The starting design was an antibody Fv against a bacterial lipoyl-binding domain-containing protein.

Target: MPNTVIKMPQLGESVAEGTIGRWLKKPGDRVERDEPLVEIQTDKVNAEVPSPVAGILQQILLPEGTTASVKTDMAIIGDESPDAASPPSASDAPGAQGPEGTTSQRTPLRRRR

Starting design: VH: QVQLQQSGAELVKPGASVKLSCKASGYSFTLSNFYWVKQRPGQGLEWIGEINPLNDKTNFNEKFKSKATLTVDKSSSTAYMQLSSLTSEDSAVYYCTRIIKGFYWGQGTLVTVSA VL: DIQMTQSPASLSVSVGETVTITCRASENIYRMVAWYQQKQGKSPQLLVYAANRLADGVPSRFSGSGSGTQYSLKINSLQSEDFGSYYCQHYWRSPWTFGGGTKLEIK

Predicted complex (target, then binder):
Amino acid sequence: MPNTVIKMPQLGESVAEGTIGRWLKKPGDRVERDEPLVEIQTDKVNAEVPSPVAGILQQILLPEGTTASVKTDMAIIGDESPDAASPPSASDAPGAQGPEGTTSQRTPLRRRR
Amino acid sequence: QVQLQQSGAELVKPGASVKLSCKASGYSFTLSNFYWVKQRPGQGLEWIGEINPLNDKTNFNEKFKSKATLTVDKSSSTAYMQLSSLTSEDSAVYYCTRIIKGFYWGQGTLVTVSA
Amino acid sequence: DIQMTQSPASLSVSVGETVTITCRASENIYRMVAWYQQKQGKSPQLLVYAANRLADGVPSRFSGSGSGTQYSLKINSLQSEDFGSYYCQHYWRSPWTFGGGTKLEIK
């Protein structure tokens, strides 16, 4: 699976949970490896959590102000936009006809820049 | 365990102000925003606004921006909403909520505006 | 502002039936949708968040689905304790807004 699940990090030895302070990206945004993705607040510290991978933020699972335990799923990063139910059908087929599946275009070929 | 205890019912005159309270317990006061919601009798829910208790930043539904003022007091673990220039349209139940391991709601405060 | 259009406004059904309530958003809300149950005289209680994730302690007869602008709450095998009002809410961009509600009456 190309998708990477982003989980609530442990921000300190005794810190068992954190609160989403602010999402720094929105679904559909391209993110780079190590780019700040979300601000997490705890009693002791606020921290920006970087993306561990490059890709497109597909889904936010925890809204701003949500508190979750360490390792709770927060977001999903992958190769395709979350709004793309299907890209336009490939080729010259009439209308939006496409194969049963989405035309699978692995975005990595475009990320060299 | 997480609790939001709201202040008691208010009967107030048109033109007055009222300050509603929401005392939080069972969770860190500064780790989640406080949200306020209005519900008129037999009607739907309207989001009023929010306050970040760490830095006092607020964000409002524009409809309520001149009606409501949100504050917090860390020493008493209490969030406040002041409603100004009350009219009969402000008669409603007002809820405070927090988003923690779920959406937690206070029990509501009834405000009745009557001459 | 993002508008949430909820239907039906009311529904009268018998115990054991299956109910579906829908919400349409005026624009994409990226599955940032919560569903609430409100009993008369009580505060709303969370049923579903993130469109399809069941809140802790909520019976498995409740389920949520949808994406884009179309979302649904389904109640299988309705129980007598399920009557009340139901609301959808988006929490994508401020201001957050609620659907108009669905009053579920049990015969």
């Amino acid at each position: 699976m190309p998708n990477t699940v982003i989980k609530m990090p442990q921000l300190g030895e005794s810190v068992a949970e954190g609160t989403i302070g602010r999402w720094l990206k929105k679904p559909g945004d391209r993110v780079e490896r190590d780019e700040p993705l979300v601000e997490i607040q705890t009693d002791k510290v606020n921290a920006e959590v970087p993306s561990p991978v490059a890709g497109i933020l597909q889904q936010i699972l925890l809204p701003e102000g949500t508190t979750a335990s360490v390792k709770t799923d927060m977001a999903i990063i992958g190769d395709e936009s979350p709004d793309a139910a299907s890209p336009p059908s490939a080729s010259d087929a009439p209308g939006a006809q496409g194969p049963e599946g989405t035309t699978s275009q692995r975005t990595p070929l475009r990320r060299r820049r | 365990q997480v609790q939001l205890q709201q202040s008691g019912a208010e009967l107030v005159k048109p033109g007055a102000s009222v300050k509603l309270s929401c005392k939080a317990s069972g969770y860190s006061f500064t780790l989640s925003n406080f949200y306020w919601v209005k519900q008129r009798p037999g009607q739907g829910l309207e989001w009023i606004g929010e306050i970040n208790p760490l830095n006092d930043k607020t964000n409002f539904n524009e409809k309520f921006k001149s009606k409501a003022t949100l504050t917090v007091d860390k020493s008493s673990s209490t969030a406040y909403m002041q409603l100004s220039s009350l009219t009969s349209e402000d008669s409603a139940v007002y809820y405070c909520t927090r988003i923690i391991k779920g959406f937690y709601w206070g029990q509501g405060t009834l405000v009745t505006v009557s001459a | 502002d993002i508008q949430m259009t909820q239907s039906p406004a009311s529904l009268s059904v018998s115990v054991g039936e299956t109910v579906t309530i829908t919400c349409r958003a005026s624009e994409n809300i990226y599955r940032m949708v919560a569903w609430y149950q409100q009993k008369q005289g009580k505060s709303p209680q969370l049923l579903v968040y993130a469109a399809n994730r069941l809140a802790d302690g909520v019976p498995s007869r409740f389920s949520g689905s949808g994406s884009g602008t179309q979302y649904s709450l389904k109640i299988n095998s309705l129980q007598s304790e399920d009557f009340g009002s139901y609301y959808c809410q988006h929490y994508w961009r401020s201001p957050w807004t609620f659907g108009g509600g669905t009053k579920l009456e049990i015969k």

Binder residues are labelled HC (heavy chain) or LC (light chain), unlabelled numbered residues are the target's, and each chain is numbered sequentially. HC Tyr27 and HC Ile99 rested on Thr67 and Thr66, while hydrogen bonds joined the HC Leu31 backbone to Thr19 and HC Tyr35 to the Glu64 backbone. The LC loops covered Lys26, Pro27, Ile60, Leu61 and Pro63. All structures and binding changes were computed, not measured experimentally.

## Mutant 1

HC aspartate 56 to glycine was combined with LC tyrosine 91 to phenylalanine. The aspartate had no stable contact, and the tyrosine lay against Pro63. Predicted affinity was higher, and this mutant became the incumbent. The phenylalanine retained Pro63, and a shifted pose added hydrogen bonds from HC Ile99 to Thr67 and LC Arg31 to Gln59. Losing the hydroxyl may have suited the nonpolar proline, although neither mutation was isolated.

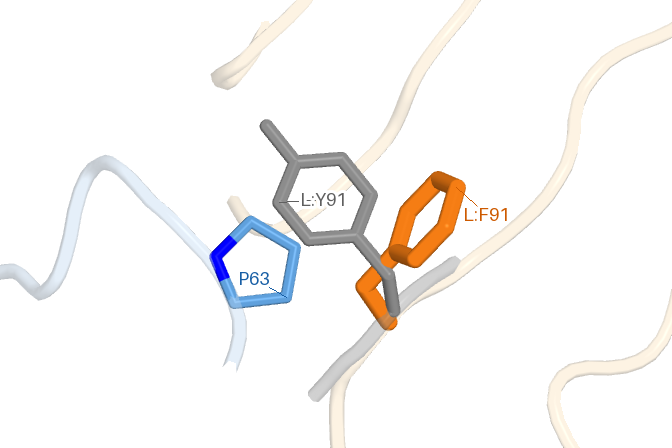
LC tyrosine 91 to phenylalanine beside Pro63, with the old side chain gray, the new orange and the target blue. Dashes in these pictures mark polar contacts in a single prediction; some don't hold up in repeat predictions, and the text doesn't count them.

## Mutant 2

LC tyrosine 30 to isoleucine replaced a CDR-L1 ring resting on Pro27. The modelled interface deteriorated sharply. Isoleucine still reached Pro27 in a shifted pose, suggesting that proline was better matched by a flat aromatic face than by a branched chain.

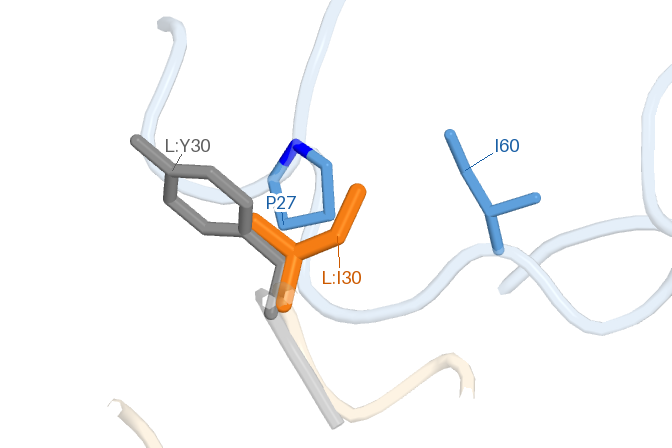
LC tyrosine 30 to isoleucine, with target Pro27 and Ile60.

## Mutant 3

LC arginine 53 to serine shortened a CDR-L2 residue that lay against Leu61 and formed a salt bridge with Asp73. Predicted affinity was lower. The pose changed and serine only grazed Leu61, probably lacking both the reach and the charge for this site.

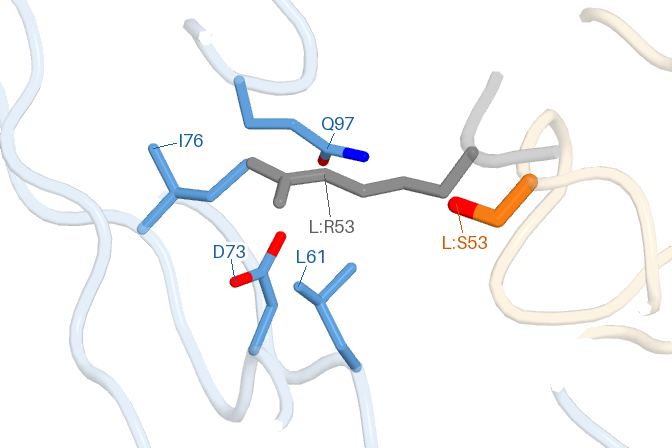
LC arginine 53 to serine, with target Leu61 and Asp73.

## Mutant 4

HC leucine 31 to tyrosine accompanied LC tyrosine 30 to aspartate. The leucine touched Thr42 and Asp43, its backbone bonding to Thr19 and Thr67; the LC tyrosine covered Pro27. Predicted affinity was far lower. No reliable pose emerged, so contacts could not explain the result, though losing the ring on Pro27 plausibly contributed.

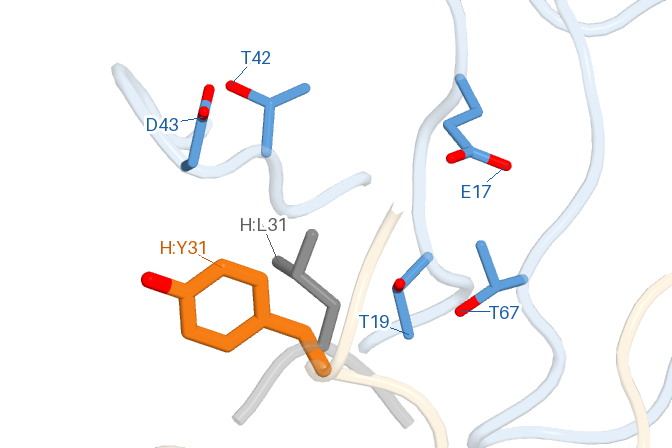
HC leucine 31 to tyrosine, with target Thr19, Thr42, Asp43 and Thr67.

## Mutant 5

HC serine 32 to aspartate was paired with LC arginine 53 to asparagine. The serine hydrogen-bonded to the Gly65 backbone, and the arginine engaged Leu61 and Asp73. The modelled interface deteriorated. In a different pose, aspartate merely brushed Thr66 and Thr67, and asparagine found no lasting partner. Either lost polar interaction could have been responsible.

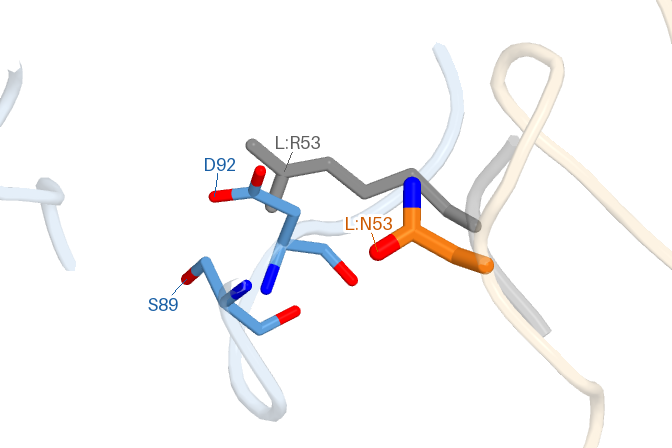
LC arginine 53 to asparagine, with target Ser89 and Asp92.

## Mutant 6

LC arginine 31 to histidine and LC phenylalanine 91 to tyrosine altered residues that bonded to Gln59 and touched Pro63, respectively. Predicted affinity was lower than the incumbent's. The binder sat differently, with histidine skimming Pro27 and Pro82 and tyrosine still on Pro63. The cost may have come from the lost hydrogen bond or the restored hydroxyl.

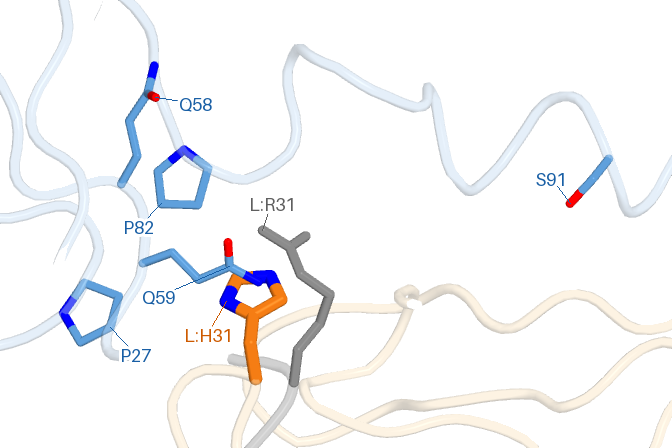
LC arginine 31 to histidine, with target Pro27, Gln59 and Pro82.

## Mutant 7

LC aspartate 56 to serine changed a CDR-L2 position without stable target contacts. Predicted affinity was essentially unchanged, and the incumbent stayed. Although the pose differed, serine also lacked a partner, consistent with a peripheral position.

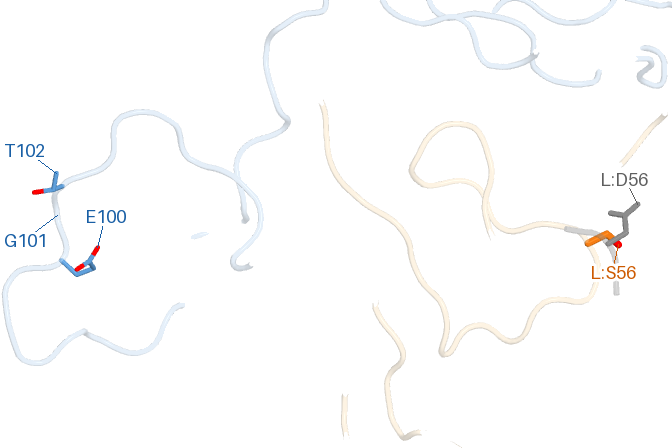
LC aspartate 56 to serine, with target Glu100, Gly101 and Thr102.

## Mutant 8

LC tyrosine 30 to asparagine and LC tryptophan 92 to valine replaced both aromatics on Pro27. The modelled interface deteriorated severely. The binder could not be placed with confidence; presumably the smaller side chains failed to enclose the proline.

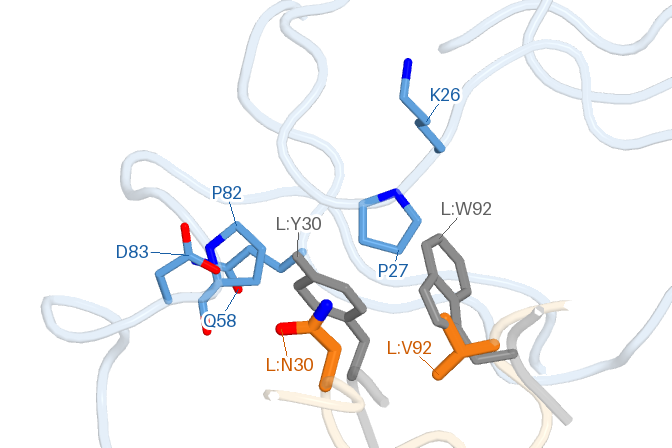
LC tyrosine 30 to asparagine and LC tryptophan 92 to valine, with target Lys26 and Pro27.

## Mutant 9

HC leucine 54 to phenylalanine came with LC arginine 31 to glycine. The leucine grazed Gln41, and the arginine hydrogen-bonded to Gln59. Predicted affinity held about level, and neither mutation was kept. Both new residues lacked stable contacts in an altered pose, suggesting that the Gln59 bond was dispensable, unless the mutations offset each other.

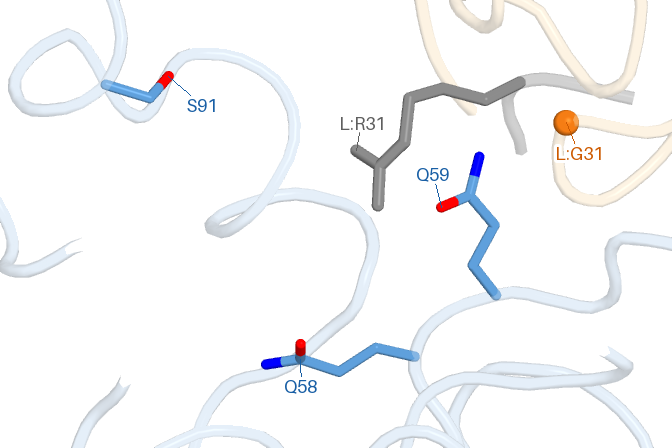
LC arginine 31 to glycine, with target Gln58 and Gln59.

## Mutant 10

This mutant carried LC aspartate 56 to threonine and LC phenylalanine 91 to tyrosine. Only the phenylalanine had a steady partner, Pro63. The modelled interface deteriorated. The pose changed, and neither replacement held a contact. Because LC position 56 had tolerated serine, the tyrosine, shared with mutant 6, was the likelier cause.

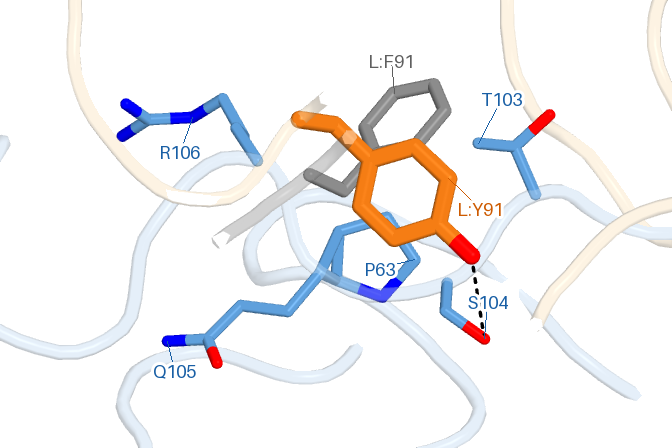
LC phenylalanine 91 to tyrosine, with target Pro63 and Thr103 through Arg106.

## Mutant 11

LC arginine 31 to glycine and LC tryptophan 92 to aspartate replaced partners of Gln59 and Pro27, respectively. Lower predicted affinity resulted. In a new pose, glycine made no lasting contact and aspartate formed a salt bridge with Lys26. Since mutant 9 had tolerated the glycine, this charge pair was probably a poor substitute for tryptophan against proline.

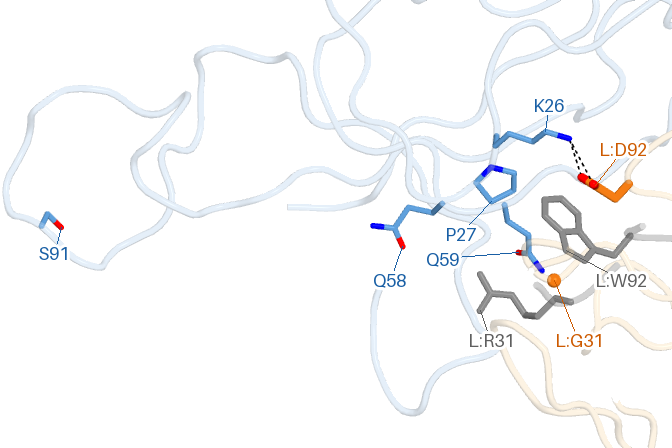
LC tryptophan 92 to aspartate and LC arginine 31 to glycine, with target Lys26, Pro27 and Gln59.

## Mutant 12

HC lysine 101 to asparagine altered a CDR-H3 residue whose only contact was a main-chain hydrogen bond with Thr67. The modelled interface improved, making this the incumbent. Asparagine kept that bond, leaned on Ala68 and hydrogen-bonded to both backbone and side chain of Ser69. Its short amide apparently suited this polar strand, outweighing the loss of HC Leu31's contact with Thr42 as the pose shifted.

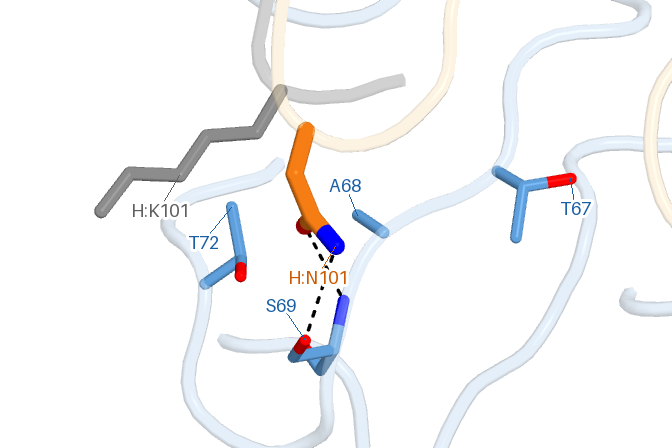
HC lysine 101 to asparagine, with target Thr67, Ala68 and Ser69.

## Mutant 13

HC leucine 31 to phenylalanine was combined with HC asparagine 52 to arginine. The leucine now touched Glu17 and Thr67, retaining its backbone bonds, while the asparagine brushed Gln41. Predicted affinity was higher, and both mutations were carried forward. In a shifted pose, phenylalanine gave up those bonds but spread across Thr19, Gln41, Thr42 and Asp43; arginine made only glancing contacts. The broad ring offered a plausible explanation, though it was not tested alone.

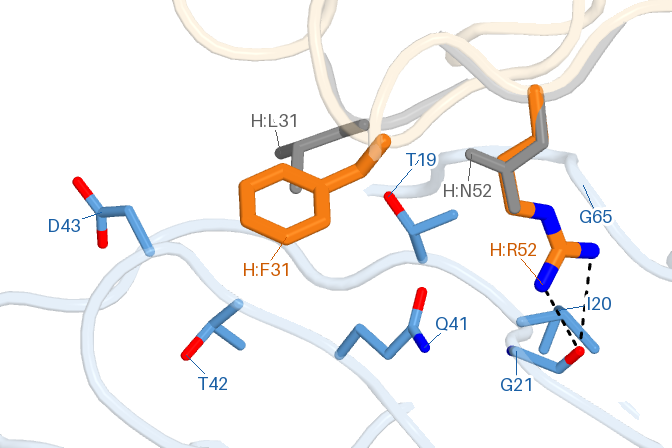
HC leucine 31 to phenylalanine and HC asparagine 52 to arginine, with target Thr19, Gln41, Thr42 and Asp43.

## Mutant 14

HC tyrosine 27 to histidine accompanied LC methionine 32 to leucine. The tyrosine lay on Glu17, and the methionine spanned Ile60 and Pro63. The modelled interface deteriorated. Histidine added a hydrogen bond to Glu17, but leucine reached only Ile60, and HC Phe31 lost Gln41 as the pose shifted. The lost packing may have outweighed the new bond.

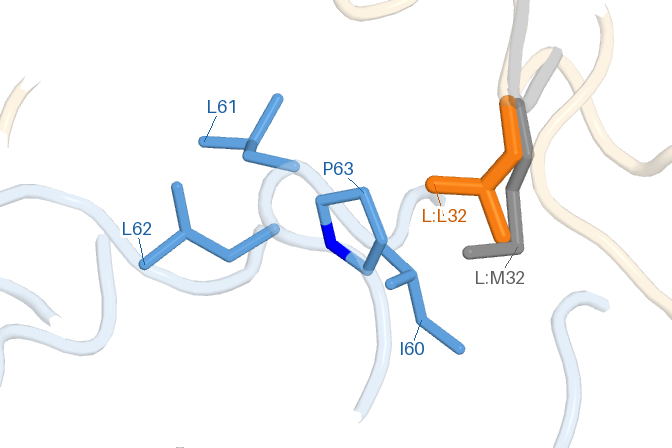
LC methionine 32 to leucine, with target Ile60 and Pro63.

## Mutant 15

HC phenylalanine 31 to leucine was paired with HC isoleucine 99 to valine. The ring covered Thr19 and Gln41 through Asp43; the isoleucine touched Thr66 and shared a backbone bond with Thr67. Predicted affinity was lower. Valine preserved those contacts, but leucine kept only Thr42, and HC Asn33 lost its hold on Gly65. Either reduction in size could have loosened the fit.

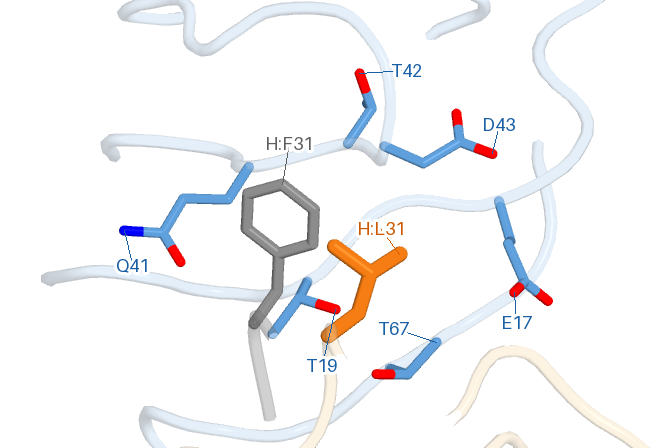
HC phenylalanine 31 to leucine, with target Thr19, Gln41, Thr42 and Asp43.

## Mutant 16

HC isoleucine 99 to valine was tested alone, at the CDR-H3 contact with Thr66 and Thr67. It gave lower predicted affinity. Valine retained both partners, but the pose shifted, HC Phe31 lost Gln41 and HC Tyr35 lost its bond to Glu64. Isoleucine's extra carbon may have helped to seat the surrounding interface.

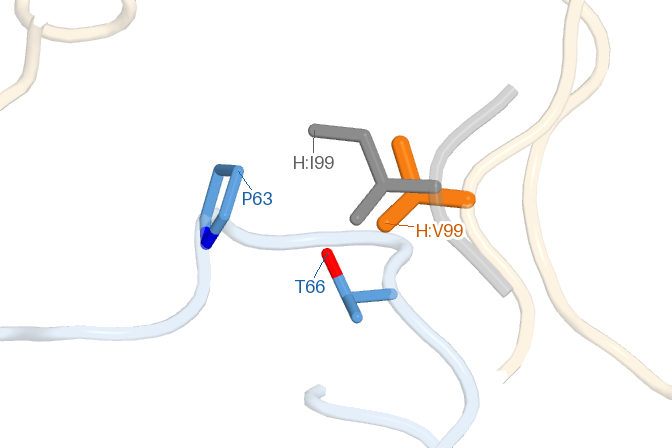
HC isoleucine 99 to valine, with target Pro63 and Thr66.

## Mutant 17

HC phenylalanine 29 to arginine came with LC arginine 31 to leucine. The phenylalanine had no stable target contact, and the LC arginine bonded to Gln59. The modelled interface deteriorated. Leucine touched Gln59 without a hydrogen bond, and LC Arg53 lost its packing against Asp73 in a shifted pose. A phenylalanine at this HC position usually anchors CDR-H1 internally, so a charge there may have disturbed the loop.

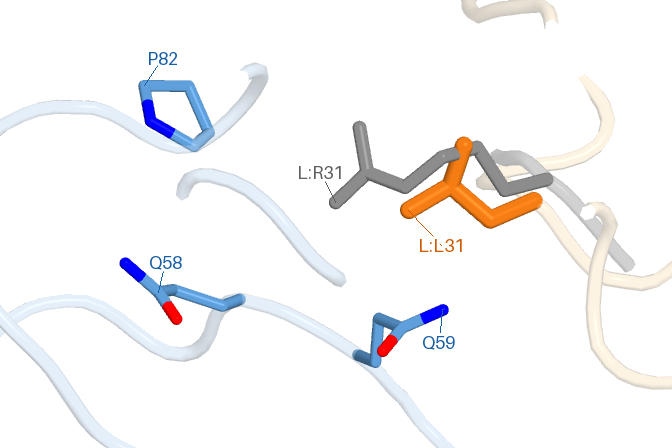
LC arginine 31 to leucine, with target Gln58, Gln59 and Pro82.

## Final design

Mutant 13 was the overall best, with a confidently modelled interface and far higher predicted affinity than the start. Its new residues were HC Phe31, HC Arg52, HC Gly56, HC Asn101 and LC Phe91.

Final sequence: VH: QVQLQQSGAELVKPGASVKLSCKASGYSFTFSNFYWVKQRPGQGLEWIGEIRPLNGKTNFNEKFKSKATLTVDKSSSTAYMQLSSLTSEDSAVYYCTRIINGFYWGQGTLVTVSA VL: DIQMTQSPASLSVSVGETVTITCRASENIYRMVAWYQQKQGKSPQLLVYAANRLADGVPSRFSGSGSGTQYSLKINSLQSEDFGSYYCQHFWRSPWTFGGGTKLEIK

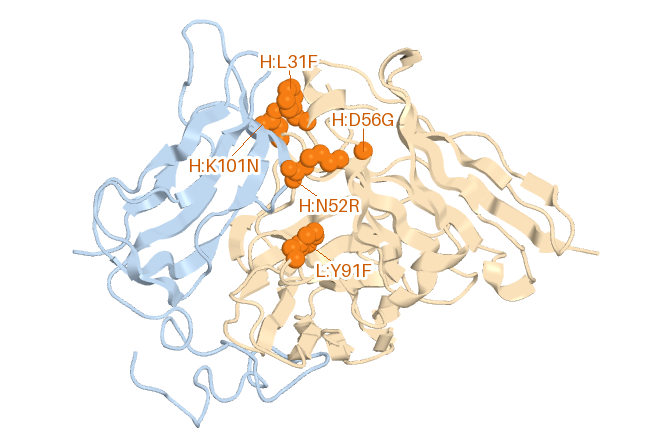
The final complex, with the target pale blue, the binder pale orange and mutated side chains as orange spheres.

The predictions favored a binder that gripped Glu64 through Ser69 with hydrogen bonds, many to the target backbone, using isoleucine at HC 99 and a short amide at HC 101, supported by HC Ser32, HC Asn33 and HC Tyr35. Phenylalanine at HC 31, introduced alongside HC Arg52, covered the neighboring Gln41 patch.

They also favored aromatics on the target's prolines: LC Tyr30 and LC Trp92 on Pro27, and LC Phe91 on Pro63 beside the flexible LC Met32. A long, positive side chain at LC 53 matched Leu61 and Asp73. LC framework contacts between Ser86 and Gln97 went untested. The changes to avoid, on these predictions, were stripping aromatics from Pro27, shortening HC Ile99 or LC Arg53, and probably restoring the hydroxyl at LC 91.